Student: The target is Replication factor A protein 3 from Bdelloidea: MTHHYRINGSMIQQFSGKPVSIIGTVSKVHPSGNVLDLETSDQQHIVVRSSDHIVDVSPGNIIEVLGEVDNRNQIACDTIVTFESEQTANFDMDMYNQAVMLFQHYPQDYLVNL

The starting minibinder is: MSEEQKKKMEALYNLLILILKLAAILYQVITGRAKVLYKKAIEKGDEEKAEEVIEDFEEEVRELEEETEEAIEKVIEKMKEVAAE

Predicted structure:
Amino acid sequence: MTHHYRINGSMIQQFSGKPVSIIGTVSKVHPSGNVLDLETSDQQHIVVRSSDHIVDVSPGNIIEVLGEVDNRNQIACDTIVTFESEQTANFDMDMYNQAVMLFQHYPQDYLVNL
Amino acid sequence: MSEEQKKKMEALYNLLILILKLAAILYQVITGRAKVLYKKAIEKGDEEKAEEVIEDFEEEVRELEEETEEAIEKVIEKMKEVAAE
Repeated sequence: MTHHYRINGSMIQQFSGKPVSIIGTVSKVHPSGNVLDLETSDQQHIVVRSSDHIVDVSPGNIIEVLGEVDNRNQIACDTIVTFESEQTANFDMDMYNQAVMLFQHYPQDYLVNL
Repeated sequence: MSEEQKKKMEALYNLLILILKLAAILYQVITGRAKVLYKKAIEKGDEEKAEEVIEDFEEEVRELEEETEEAIEKVIEKMKEVAAE
């Protein structure tokens, strides 16, 4: 399985052409059924495109998109993981966003100020 | 212990708590992905994909545990330095 970089909306441009994982809340499923709008963990709005019809996704769902950043800063989707409501009942999107930004850079960045 | 030492120790304790919270949220996501993908693979009868999901899950958990332990060790080492001031 290809390694996917965990990113938020602000990081998309940096990861052009790379395999990424992005988590967000679905804001719209387009009528064509192969495009959706996603509100990311840092509350940015992005477009996710699939070559296949997207199933089991509704506005308000929290999903993980596994795909590749294209040259239009959209996500060309390989896999959509739609979390069950029980899995997301107490999900802290802000904490997840902090994990995306900070945990992968090691906590020593915080230790600099001590 | 001086007031300066107390403030530094409190900040390090809060950082330790933050590290644990970040690890927990990542673990929640890794587990949630594996559950969804494994269920889909089994429903399709795709045993090879189901195995791949488990292997990826195990690798991600191992990596998360190593990174979390390393981060905690660095904070604890700094706490020992502050306590010795």

Tutor: All structures and binding effects here are computed predictions, not measurements.

Student: What does E52->K do in the binder's second helix?

Tutor: Predicted binding is unchanged. E52 only grazes the target's M1, and lysine only grazes its T2. Reversing a charge with so little contact seems to matter little.

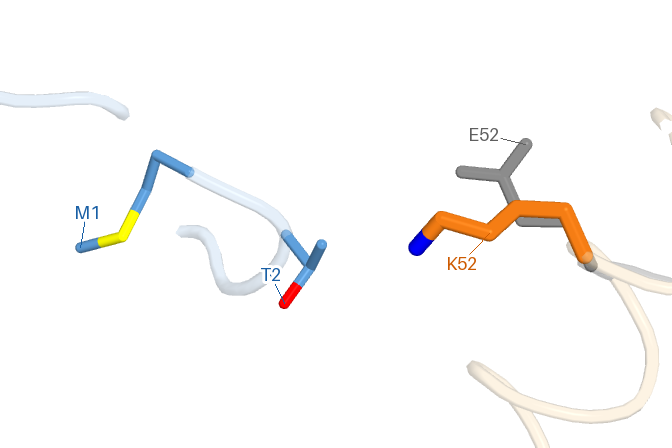
E52->K beside target M1 and T2, with the old side chain gray, the new one orange and target residues blue. Each close-up shows one of several predicted models, with close polar atoms joined by dashes; the discussion ignores those that don't recur across predictions.

Student: And D56->G, a turn further along?

Tutor: It makes no difference to predicted binding. Aspartate rests against the target's M1, while glycine has no lasting contact, so that interaction looks dispensable.

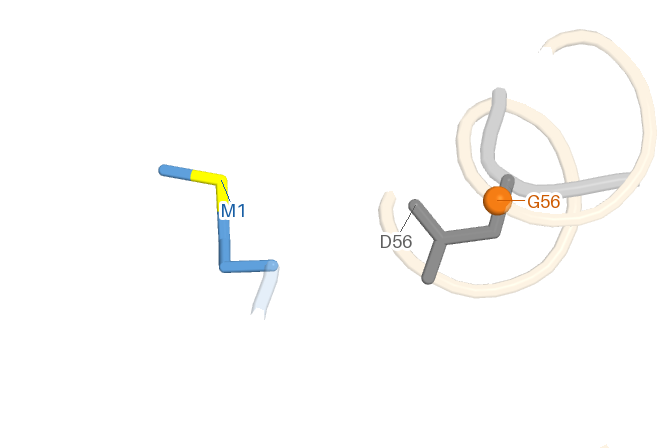
D56->G with target M1.

Student: What about I30->L in the first helix?

Tutor: Predicted binding stays level. Either isomer just brushes the target's R6. The salt bridge from binder E60 to R6 disappears, at no evident cost.

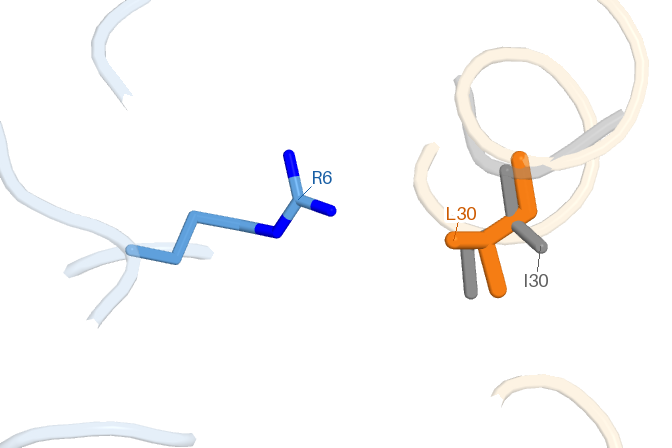
I30->L with target R6.

Student: How does R33->N fare, in the same helix?

Tutor: Predicted binding is greatly reduced. Arginine forms a salt bridge with target E64 and lies against L66 and V81 on the target's strands, despite the like charge of target R6 nearby. The shorter, neutral asparagine manages only a hydrogen bond to E64. Losing both the charge pairing and the nonpolar contact probably explains the drop. The starting design remains the baseline.

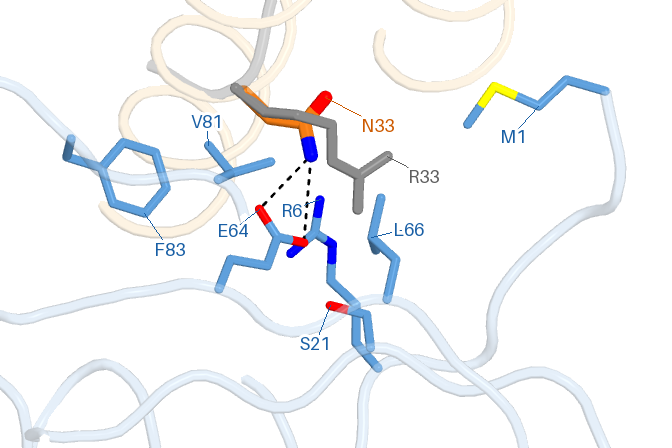
R33->N with target residues including R6, E64, L66 and V81.

Student: What happens with A71->K in the second helix?

Tutor: Predicted binding is improved, and this variant becomes the baseline. Alanine touches the target's P107, whereas lysine reaches L102 and F103 on a target helix. Its long hydrocarbon stem may help cover those hydrophobic residues. The gain comes even though binder K21 loses contact with target M95, and binder I25 with target F91.

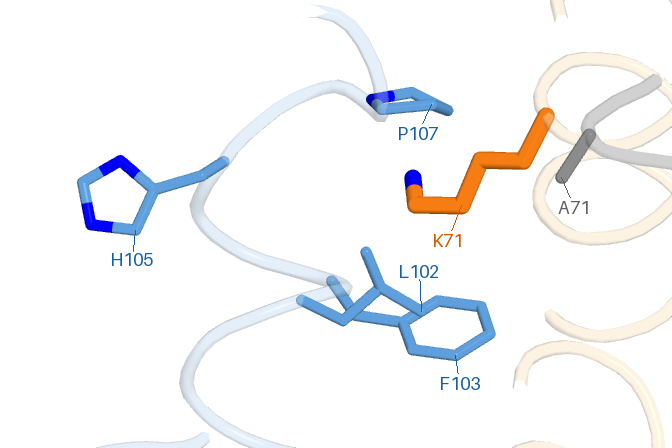
A71->K with target L102, F103, H105 and P107.

Student: What if that lysine is replaced, with K71->L?

Tutor: There is no real change in predicted binding. Leucine meets the same target residues, L102 and F103, which suggests the positive charge is unnecessary. The baseline keeps lysine.

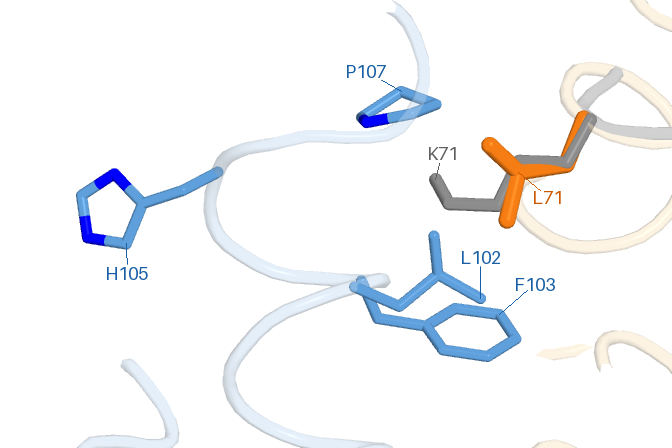
K71->L with target L102, F103, H105 and P107.

Student: And L64->I, also in the second helix?

Tutor: Predicted binding holds steady. Leucine sits against the target's F103, and isoleucine, which branches closer to the backbone, hardly reaches it. That looser contact appears tolerable.

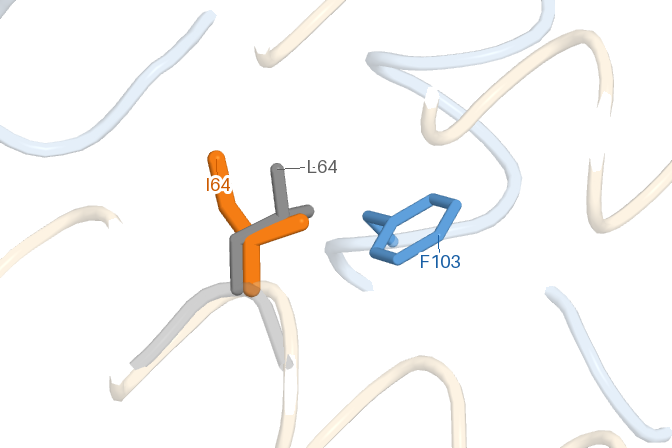
L64->I with target F103.

Student: What about its neighbor, with E63->D?

Tutor: This leaves predicted binding unchanged. Neither acid makes a persistent contact with the target, so shortening the side chain has little to disturb.

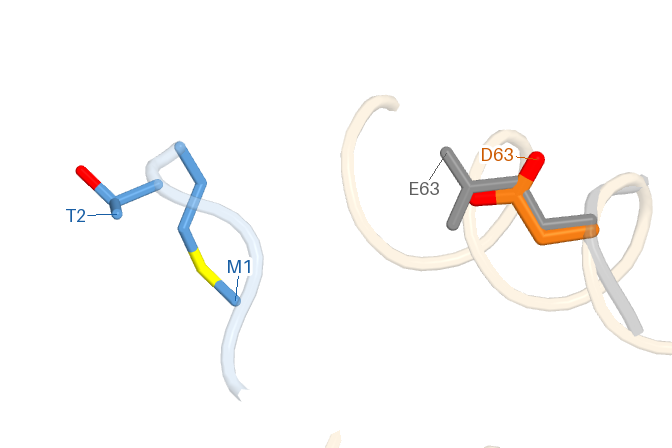
E63->D with target M1 and T2.

Student: What does L18->I do in the first helix?

Tutor: Predicted binding is about the same. Leucine skims the target's M95, Q98 and Y110, and isoleucine loses even that. Binder L15 also comes away from target L111, without a clear penalty.

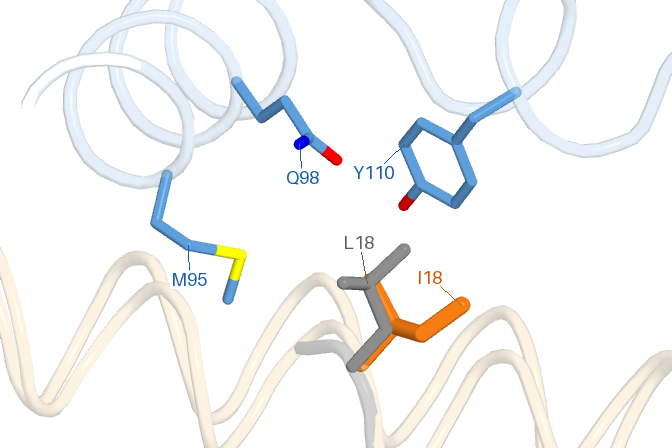
L18->I with target M95, Q98 and Y110.

Student: And L22->A, a turn along that helix?

Tutor: This replacement improves predicted binding, and it joins K71 in the baseline. Leucine lies against M95, Q98, A99 and L102 of the target helix, while alanine nestles against A99 and F103. Binder K21 regains target M95, and binder I25 regains target F91 and adds D92. A plausible reading is that the smaller side chain lets the helices settle together better, to the benefit of its neighbors.

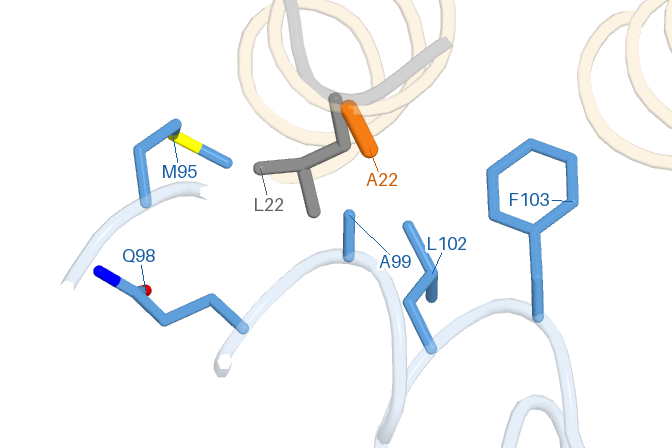
L22->A with target M95, Q98, A99, L102 and F103.

Student: How does Q28->L compare, further along the first helix?

Tutor: Predicted binding is unaffected. In this baseline, glutamine only brushes the target's Q87 and F91, and leucine only brushes F91, so the added hydrophobicity finds little to cover. Binder K78 loses its hydrogen bond to the backbone of target L114.

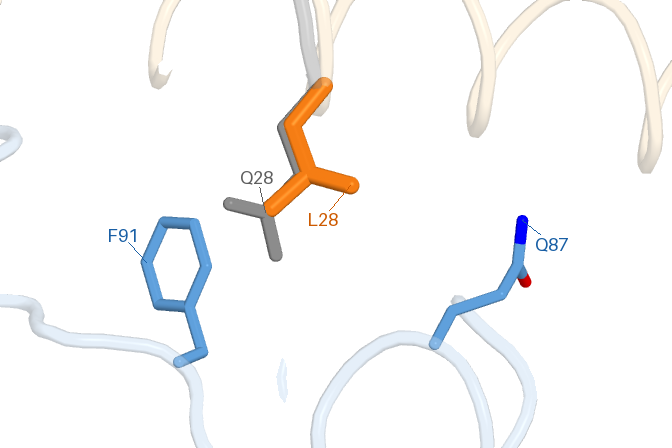
Q28->L with target Q87 and F91.

Student: What if position 71 goes back, with K71->A?

Tutor: Predicted binding is essentially unchanged. Lysine's contact with target F103 goes, as does that of binder L64. Alanine instead rests on target Y106 and hydrogen-bonds to it through its own backbone, which may compensate. So lysine's earlier advantage is no longer apparent with A22 present. The baseline still keeps K71.

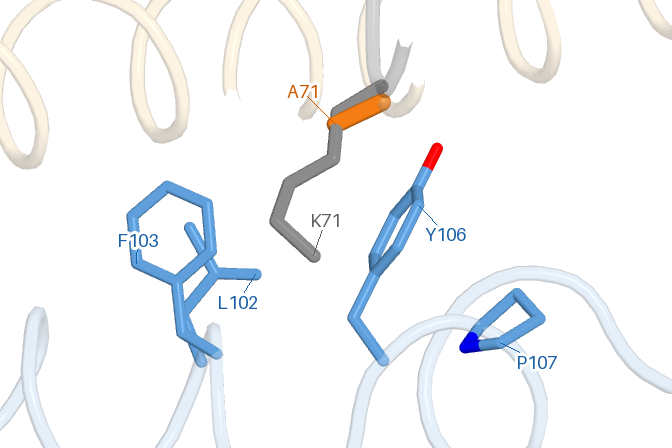
K71->A with target L102, F103, Y106 and P107.

Student: And K71->G?

Tutor: Again, predicted binding stays level. Glycine gives up target F103 and merely grazes Y106 and P107. Binder L64 also loses F103, while binder K78 gains target L111. Since glycine does as well without alanine's hydrogen bond, position 71 seems simply permissive in this baseline.

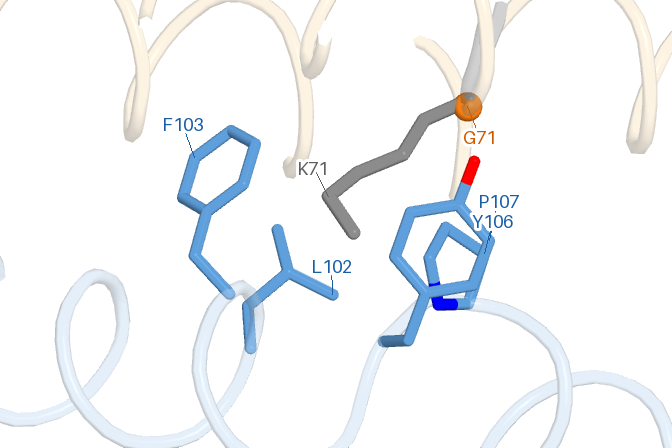
K71->G with target L102, F103, Y106 and P107.

Student: What about L37->I, late in the first helix?

Tutor: No shift appears in predicted binding. Both hydrophobic side chains lean on V81 in a target strand, so the contact survives the change of shape.

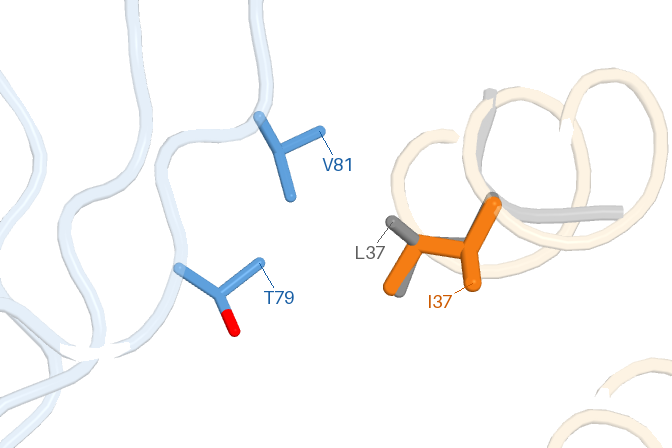
L37->I with target T79 and V81.

Student: What does L15->E do, earlier in that helix?

Tutor: Predicted binding is unchanged, although the contacts shift considerably. Leucine lies against the target's Y110 and L111, while glutamate finds no stable partner, and binder L12 and K78 both lose target L114. Meanwhile binder E67 rests against target H105 and hydrogen-bonds to it, and binder K71 hydrogen-bonds to the backbone of target L102. These gains may offset the losses.

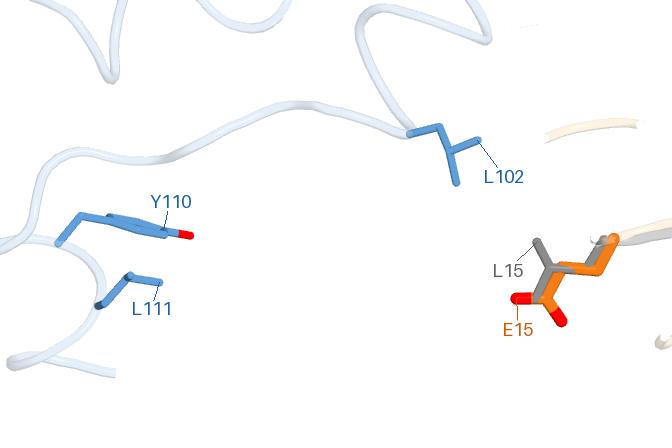
L15->E with target L102, Y110 and L111.

Student: And L37->K, in the first helix again?

Tutor: Predicted binding remains much the same. Leucine's contact with target V81 gives way to light touches on L66, T79 and V81. Binder R33 loses target L66, and binder E63 gains a hydrogen bond to target H3. Position 37 apparently need not be hydrophobic.

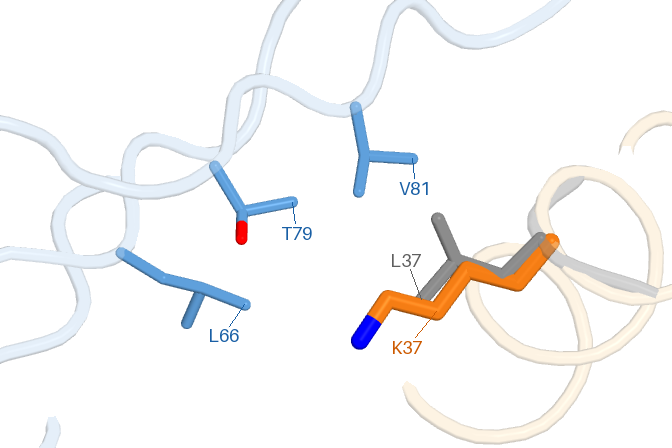
L37->K with target L66, T79 and V81.

Student: What about I30->A in that helix?

Tutor: It leaves predicted binding where it was. Alanine, like isoleucine, scarcely meets the target's R6, so size seems unimportant here. The hydrogen bond from the backbone of binder G32 to target Q87 is lost, with no apparent cost.

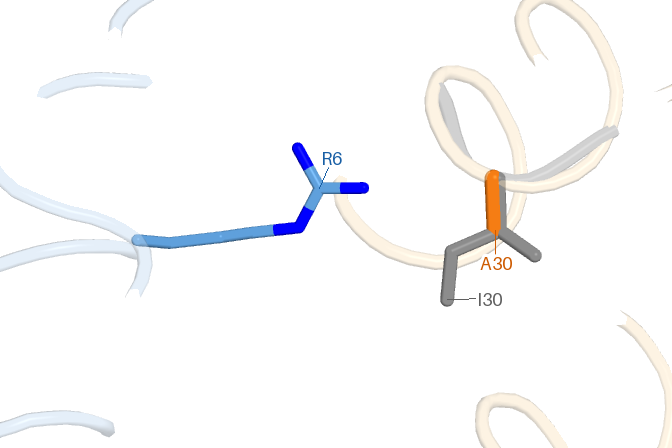
I30->A with target R6.

Student: Which design comes out best overall?

Tutor: The one carrying L22->A/A71->K. Its predicted binding is greatly improved over the start, and its interface is modelled with confidence.

Its sequence is: MSEEQKKKMEALYNLLILILKAAAILYQVITGRAKVLYKKAIEKGDEEKAEEVIEDFEEEVRELEEETEEKIEKVIEKMKEVAAE

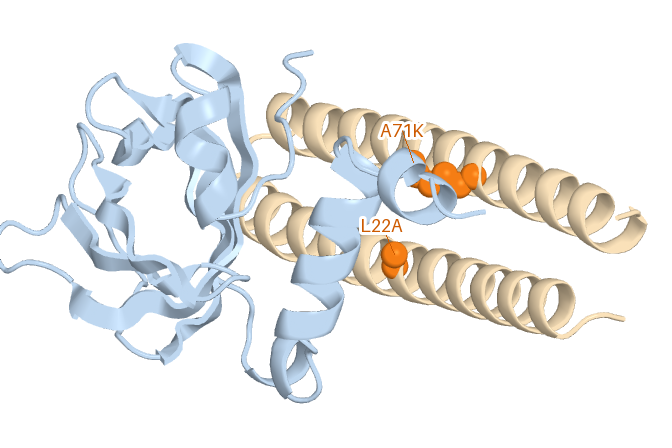
The final complex, with the target pale blue, the binder pale orange and the side chains that differ from the start as orange spheres.

Student: So what does this target want from a binder?

Tutor: The predictions favor a helix laid along the target's hydrophobic surface. Binder I25, L26 and V29 together cover target I23, F91, M95, Y96, A99 and F103, although no variant tests those binder positions. Beside them, position 22 does better with a small alanine facing target A99 and F103 than with leucine.

At position 33 they favor arginine, whose charge pairs with target E64 while its stem lies over L66 and V81. On the second helix, lysine or leucine at 71 can cover target L102 and F103 while L22 is present, but with A22 even glycine serves. Binder positions 15, 18, 28, 30, 37, 52, 56, 63 and 64 tolerate the single replacements tried, with nothing gained.

The things to avoid appear to be leucine's bulk at 22 and, above all, trading the long, charged arginine at 33 for a short, neutral side chain such as asparagine.